Substitutions in a nanobody against a DUF3846 domain-containing protein

The starting design is a 116-residue nanobody modelled against the DUF3846 domain-containing protein of Breznakia pachnodae. Its CDR2 and adjoining framework lie on a helical surface, while CDR3 hydrogen-bonds to a neighbouring strand and loop. All structures and binding effects described here are computed, not measured.

Target sequence: MGKIKVLVYEPSKMPEAREIENTLEVLQELVGGHIENVRLDCNVNLICNEEGKIKNLPPSIYLYNDVIAGTCIFAGDDRENEDYKSLDDSQIVSTILLIASHNGDYDNLLKCAKTIYYKEEVNE

Starting design: QVQLQESGGGLVQAGGSLRLSCVASGRTDGIDVNVWFRQAPGKERKFVAAIRGTVTLYAESVKGRFTISRDNAKNTVHLQMNSLKPEDTAVYYCHSTVAGTDASYWGKGTQVTVSS

In silico complex, binder last:
Amino acid sequence: MGKIKVLVYEPSKMPEAREIENTLEVLQELVGGHIENVRLDCNVNLICNEEGKIKNLPPSIYLYNDVIAGTCIFAGDDRENEDYKSLDDSQIVSTILLIASHNGDYDNLLKCAKTIYYKEEVNE
Amino acid sequence: QVQLQESGGGLVQAGGSLRLSCVASGRTDGIDVNVWFRQAPGKERKFVAAIRGTVTLYAESVKGRFTISRDNAKNTVHLQMNSLKPEDTAVYYCHSTVAGTDASYWGKGTQVTVSS
């Protein structure tokens, strides 16, 4: 219960690390409908709109010879509780590199990683 | 399964250079992402650099000074560290993921000390 740290990819936008409430309502609102879950390596889950292609949502990312349509979310996999959890730093790095490897927009994706990893101390 | 061994740390004066190596042994065929982290005394472990295939990622504090590379034939990842500063002083850890699994592995670390 509470907020978890995830990566959010919206079509035509830079990827963003966010803290979101870990609820079905928030996940569905972000992806724009019912969710589909795809398990990835390193205990990471990809969450996307299960009808994204049918609804012609704009593409966000390409993975494994497939296109993900609409906003998608990467979250940690809490297999013990069958739930999502926060990504840790190694999972974030691995996920960003995976996406960059498949999409060919390395410079833009890597610039977003700077924002994710470089927080100043709380006084700004 | 996979064992990681760092080497190349040591004491160096500011402005100097070091080259770290991380050698993987065991079942290395599936190694996918390689990451260097570092941990200064009393601080949290922090990301330094990562590589997957030809794609690299660097922490802002080291960009332009450090270069990560991988020699697949030798199952070795390198971190070339140039223009070293006292704030680079830390234990440097190698981390590897394995494709198609949830497995990841950590080395035991190598100390880097940069004196002024």

Numbering runs sequentially along each chain, without an antibody scheme. Each mutant is compared with the parent, the best design so far.

1. Val33 to Tyr and Thr101 to Tyr. Val33 in CDR1 grazes target Ser94 and Leu97, and Thr101 in CDR3 forms a main-chain hydrogen bond with target Cys42. The mutant ranks far lower. It has no reliable placement, perhaps because one or both rings crowd the interface.

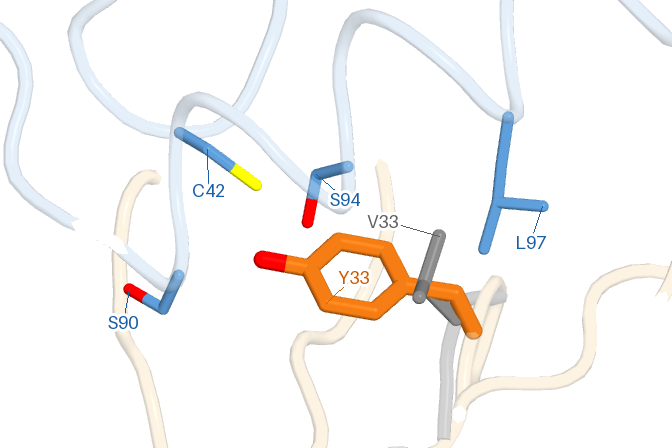
Val33 to Tyr laid onto the parent's pose near target Ser90, Ser94 and Leu97, with the old side chain gray, the new one orange and target residues blue. Only one of the repeated predictions is pictured each time, with dashes for its possible hydrogen bonds; only those that persist from model to model count as bonds in the text.

2. Thr56 to Ala and Asp102 to Trp. Thr56 in CDR2 brushes target Leu97 and Leu110. Asp102 in CDR3 hydrogen-bonds to the backbone of target Cys42 and Asn43 and forms a salt bridge with Arg79. Together the substitutions are predicted to impair binding severely. The pose becomes uncertain, plausibly because tryptophan cannot replace the carboxylate's interactions.

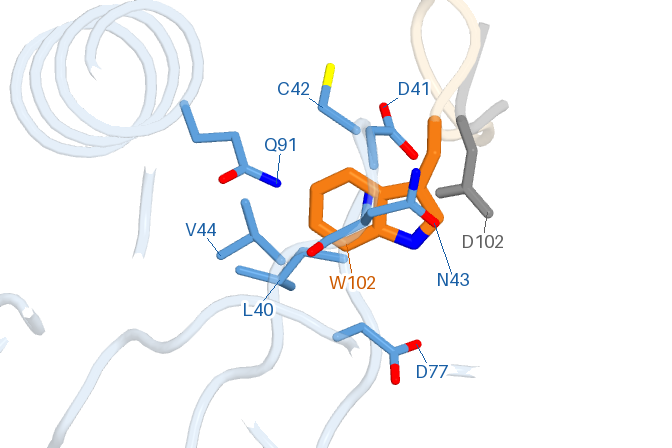
Asp102 to Trp laid onto the parent's pose near target Asp41, Cys42 and Asn43.

3. Ala50 to Asp and Asp102 to Tyr. Ala50 in CDR2 lightly contacts target Val93 and Leu97, while Asp102 bonds to the target loop and Arg79. This mutant is predicted to bind much more weakly. No dependable complex emerges. Losing Asp102 may again matter, although a charge beside two hydrophobic residues could also be costly.

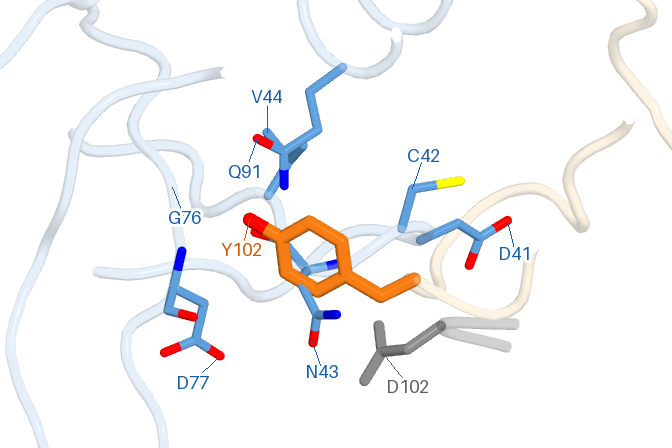
Asp102 to Tyr laid onto the parent's pose near target Cys42, Asn43 and Asp77.

4. Val55 to Lys and Gly100 to Thr. Val55 in CDR2 rests against target Leu97 and Tyr106, and the backbone of Gly100 in CDR3 hydrogen-bonds to target Asp41. The pair is expected to reduce affinity sharply. With the placement unresolved, either could be responsible: lysine brings charge to a nonpolar patch, and threonine restricts the backbone.

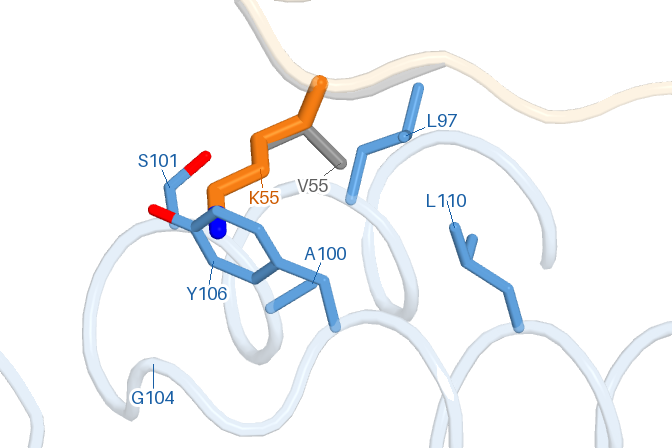
Val55 to Lys laid onto the parent's pose near target Leu97, Ser101 and Tyr106.

5. Ile51 to Val and Ala59 to Lys, both in CDR2. Ile51 skims target Leu97, and Ala59 has no persistent partner. The mutant ranks higher and becomes the parent. Val51 keeps the marginal contact, Lys59 lies against target Glu121 in a salt bridge, and binder Asp102 gains a salt bridge with target Arg39. The added charge pairs may help, but neither substitution is tested alone.

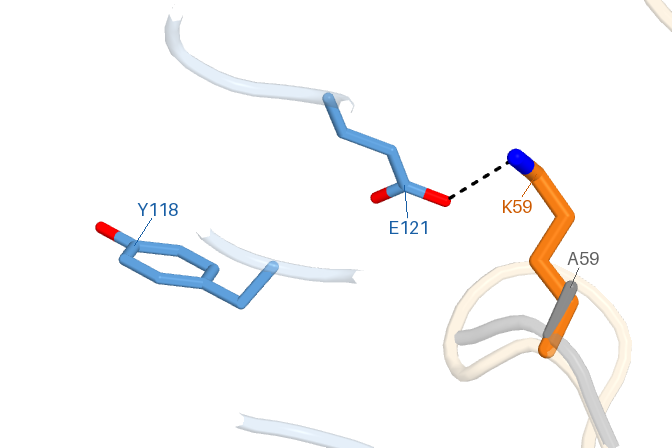
Ala59 to Lys with target Tyr118 and Glu121.

6. Thr56 to Val. The threonine has only glancing contacts with target Leu97 and Leu110. Predicted binding is essentially unchanged, and the parent stays. Val56 just reaches Leu110, so the position seems too peripheral for its hydroxyl to matter.

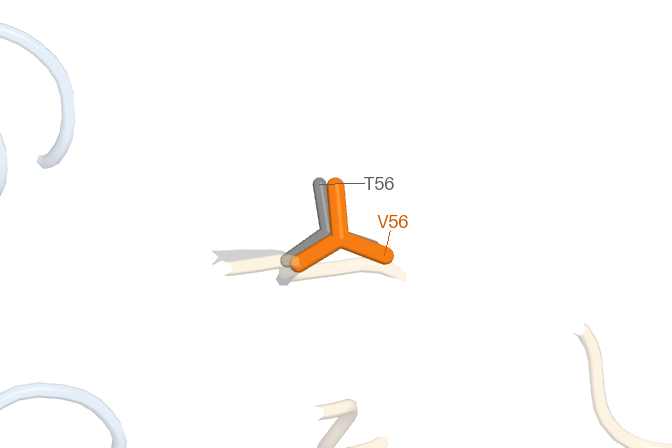
Thr56 to Val, with no target residue near enough to draw.

7. Arg52 to Tyr and Gly100 to Asp. Arg52 in CDR2 lies across target Leu97 and Leu98 and hydrogen-bonds to Ser101, while Gly100 bonds to target Asp41. The result ranks far below the parent. Its position on the target is unclear. Tyrosine may lack arginine's flexible reach, and aspartate may stiffen the loop or repel Asp41.

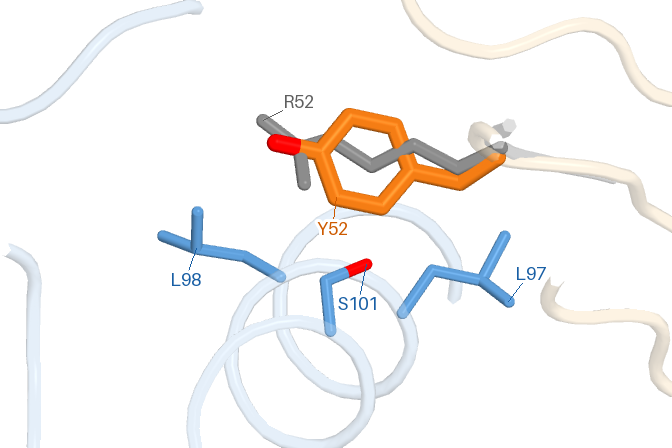
Arg52 to Tyr laid onto the parent's pose near target Leu97, Leu98 and Ser101.

8. Thr97 to Ile and Thr101 to Arg, both in CDR3. Thr97 presses against target Cys42, with which Thr101 shares a backbone hydrogen bond. Much weaker binding is predicted. The mutant cannot be placed reliably, and larger side chains may disturb the loop's fit around Cys42.

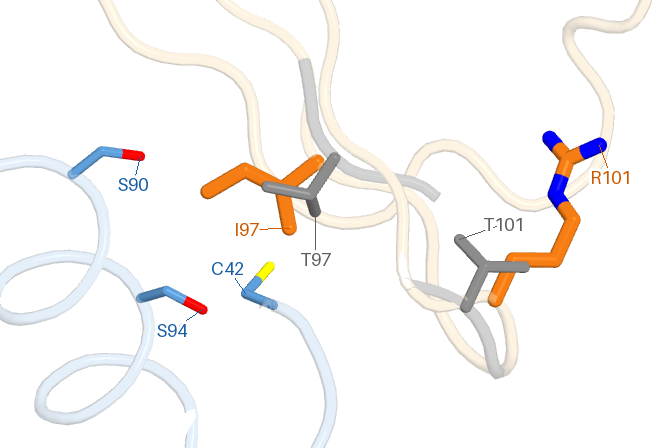
Thr97 to Ile and Thr101 to Arg with target Cys42, Ser90 and Ser94.

9. Thr97 to Pro. This replaces the side chain resting on target Cys42 and nothing else. It is expected to reduce affinity greatly. No trustworthy pose results. Proline removes both the hydroxyl and the backbone amide hydrogen, which could reshape CDR3.

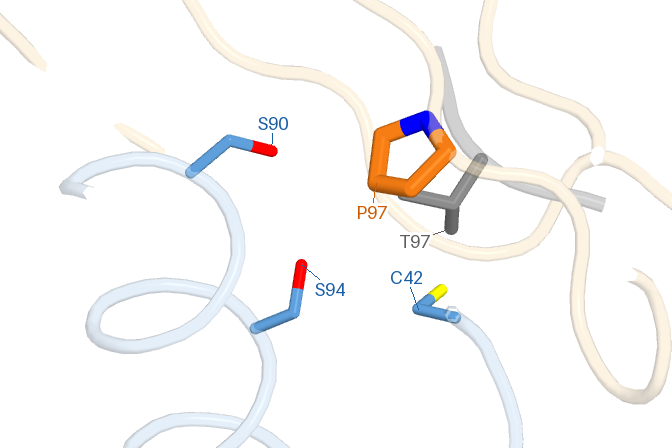
Thr97 to Pro laid onto the parent's pose near target Cys42, Ser90 and Ser94.

10. Thr97 to Ala. The residue against target Cys42 is now trimmed to a methyl group. This mutant also ranks far lower, with an uncertain placement. Since isoleucine, proline and alanine all appear in poorly ranked mutants, threonine's particular shape and hydroxyl may support the contact or the loop itself.

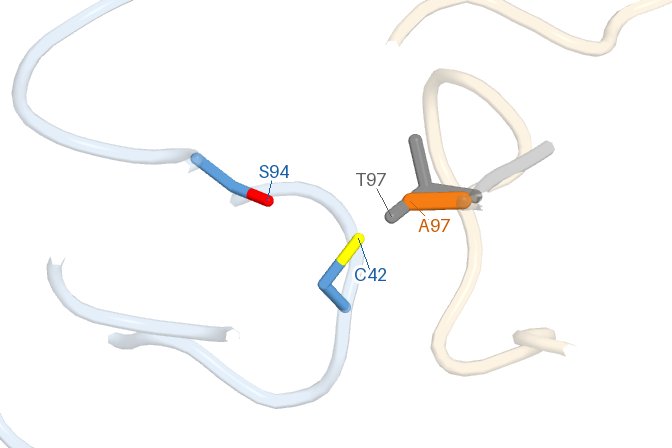
Thr97 to Ala laid onto the parent's pose near target Cys42 and Ser94.

11. Thr54 to Val and Lys59 to Leu. Thr54 in CDR2 has no lasting target contact, whereas Lys59 forms a salt bridge with target Glu121. The mutant ranks about level with the parent, which is retained. Val54 remains uninvolved, and Leu59 only brushes target Tyr117. The salt bridge thus looks dispensable, which cautions against crediting it with the gain in mutant 5.

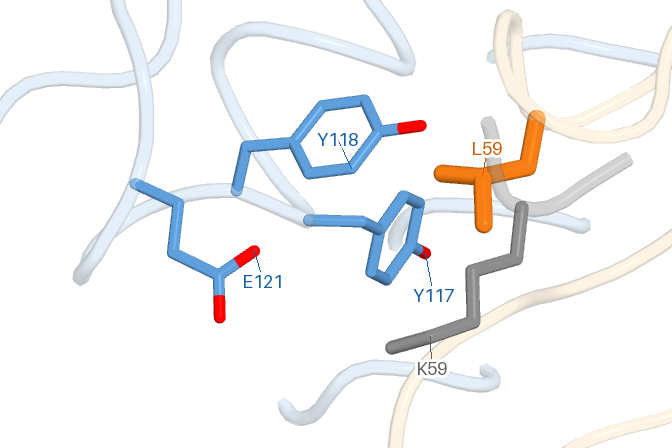
Lys59 to Leu with target Tyr117, Tyr118 and Glu121.

12. Val33 to Ile and Leu57 to Gly. In this parent Val33 sits against target Ser94, and Leu57 in CDR2 against target Leu110 and Ala113. The combination is predicted to impair binding markedly. No convincing complex forms. Glycine probably leaves a hydrophobic gap, though extra bulk at position 33 may contribute.

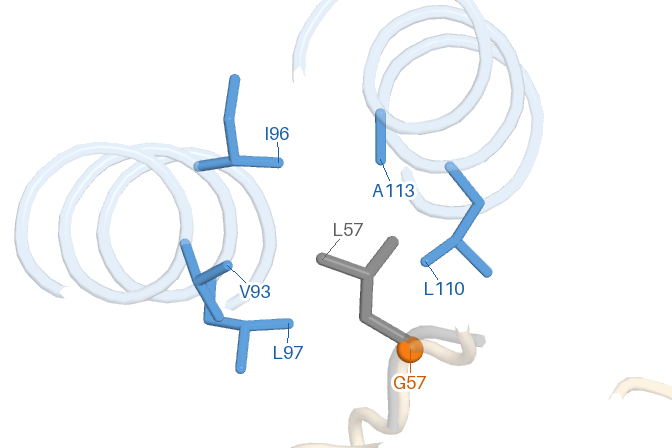
Leu57 to Gly with target Leu97, Leu110 and Ala113.

13. Ala99 to Asn and Gly100 to Tyr, both in CDR3. Ala99 grazes target Asp41, to which the Gly100 backbone is hydrogen-bonded. The mutant is predicted to bind far more weakly, and its pose is unsettled. Threonine, aspartate and tyrosine at position 100 all accompany large losses, suggesting that the loop needs glycine, although each comes with a second substitution.

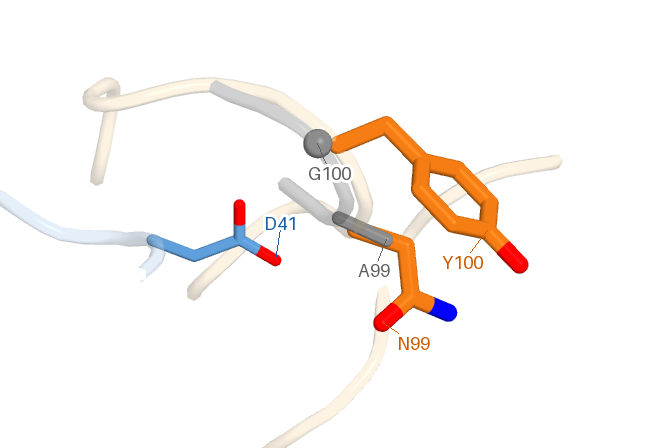
Gly100 to Tyr and Ala99 to Asn with target Asp41.

14. Ser104 to Arg. This CDR3 serine has no consistent contact with the target. The substitution is expected to enhance affinity greatly, and the mutant becomes the parent. Arg104 lies against target Cys42 and Gln91, forms a salt bridge with Asp88 and hydrogen-bonds to Ser90. Binder Asp102 gains a hydrogen bond to target Asn43 and loses its salt bridge with Arg39. Arginine's length and charge apparently let it reach an acidic, polar site that serine leaves unused.

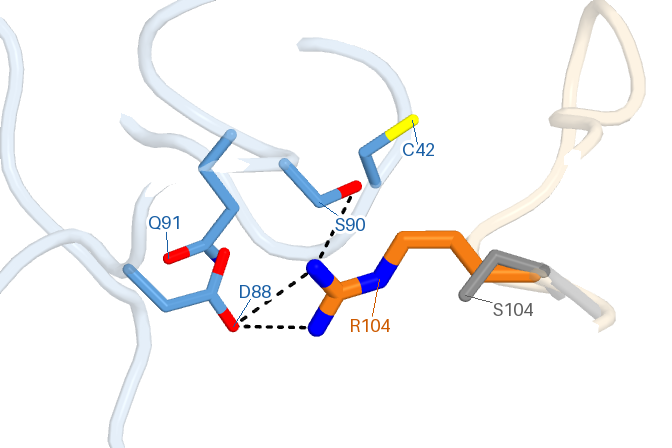
Ser104 to Arg with target Cys42, Asp88, Ser90 and Gln91.

15. Val55 to Ile and Arg104 to His. Val55 rests on target Leu97, while Arg104 engages target Cys42, Asp88, Ser90 and Gln91. The mutant ranks much lower. Ile55 touches Leu97 and additionally target Ser101 and Tyr106, but His104 holds no stable contact, and binder Asp102 loses its added hydrogen bond to Asn43. Histidine, shorter and mostly neutral, is the likelier cause.

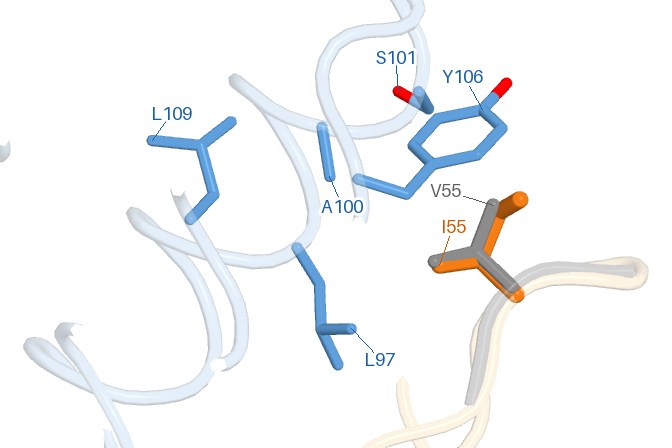
Val55 to Ile with target Leu97, Ser101 and Tyr106.

16. Ala99 to Lys. The alanine makes only slight contact with target Asp41. Little change in affinity is expected, and the parent is kept. Lys99 likewise skims Asp41 without forming a salt bridge, so a nearby opposite charge seems insufficient in itself.

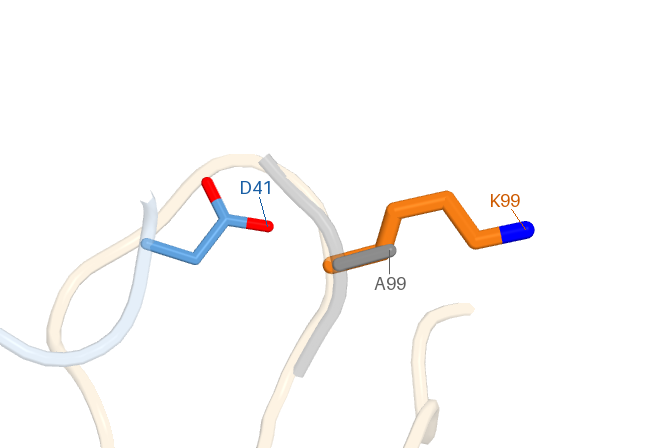
Ala99 to Lys with target Asp41.

The best design overall is mutant 14, carrying Ile51 to Val, Ala59 to Lys and Ser104 to Arg. It ranks far above the starting design, and its interface is modelled with moderate confidence. In this complex Lys59 touches target Glu121 but makes its salt bridge with Glu124.

Final design: QVQLQESGGGLVQAGGSLRLSCVASGRTDGIDVNVWFRQAPGKERKFVAAVRGTVTLYKESVKGRFTISRDNAKNTVHLQMNSLKPEDTAVYYCHSTVAGTDARYWGKGTQVTVSS

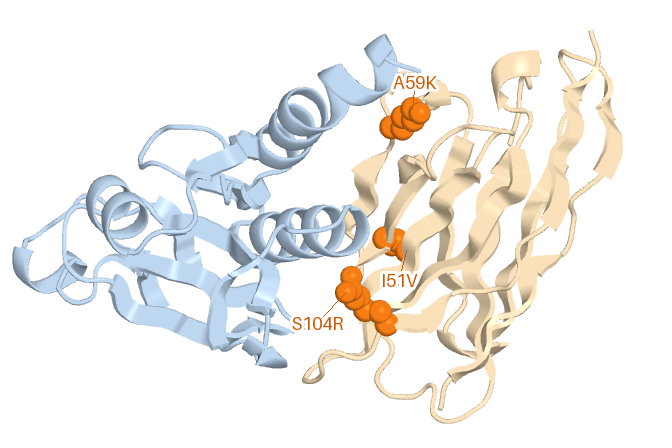
The final complex, with the target pale blue, the binder pale orange and side chains that differ from the start as orange spheres.

The predictions favor a CDR3 fitted closely around target Cys42. Arginine at binder position 104, reaching target Asp88 and Ser90, gives the clearest gain, and threonine at 97 is the best-supported residue to preserve. Paired substitutions also argue for glycine at 100, threonine at 101 and a carboxylate at 102 facing the target loop and Arg79. On the helices, the models favor hydrophobic side chains at binder positions 55 and 57, against target Leu97 and Ala113, with Arg52 spanning Leu97 and Leu98 to reach Ser101. Positions 54, 56, 59 and 99 tolerate some variation. The predictions discourage aromatic rings at 100 to 102, charges beside the hydrophobic patch, added bulk at 33 and truncation of Leu57, although these cautions all rest on double mutants.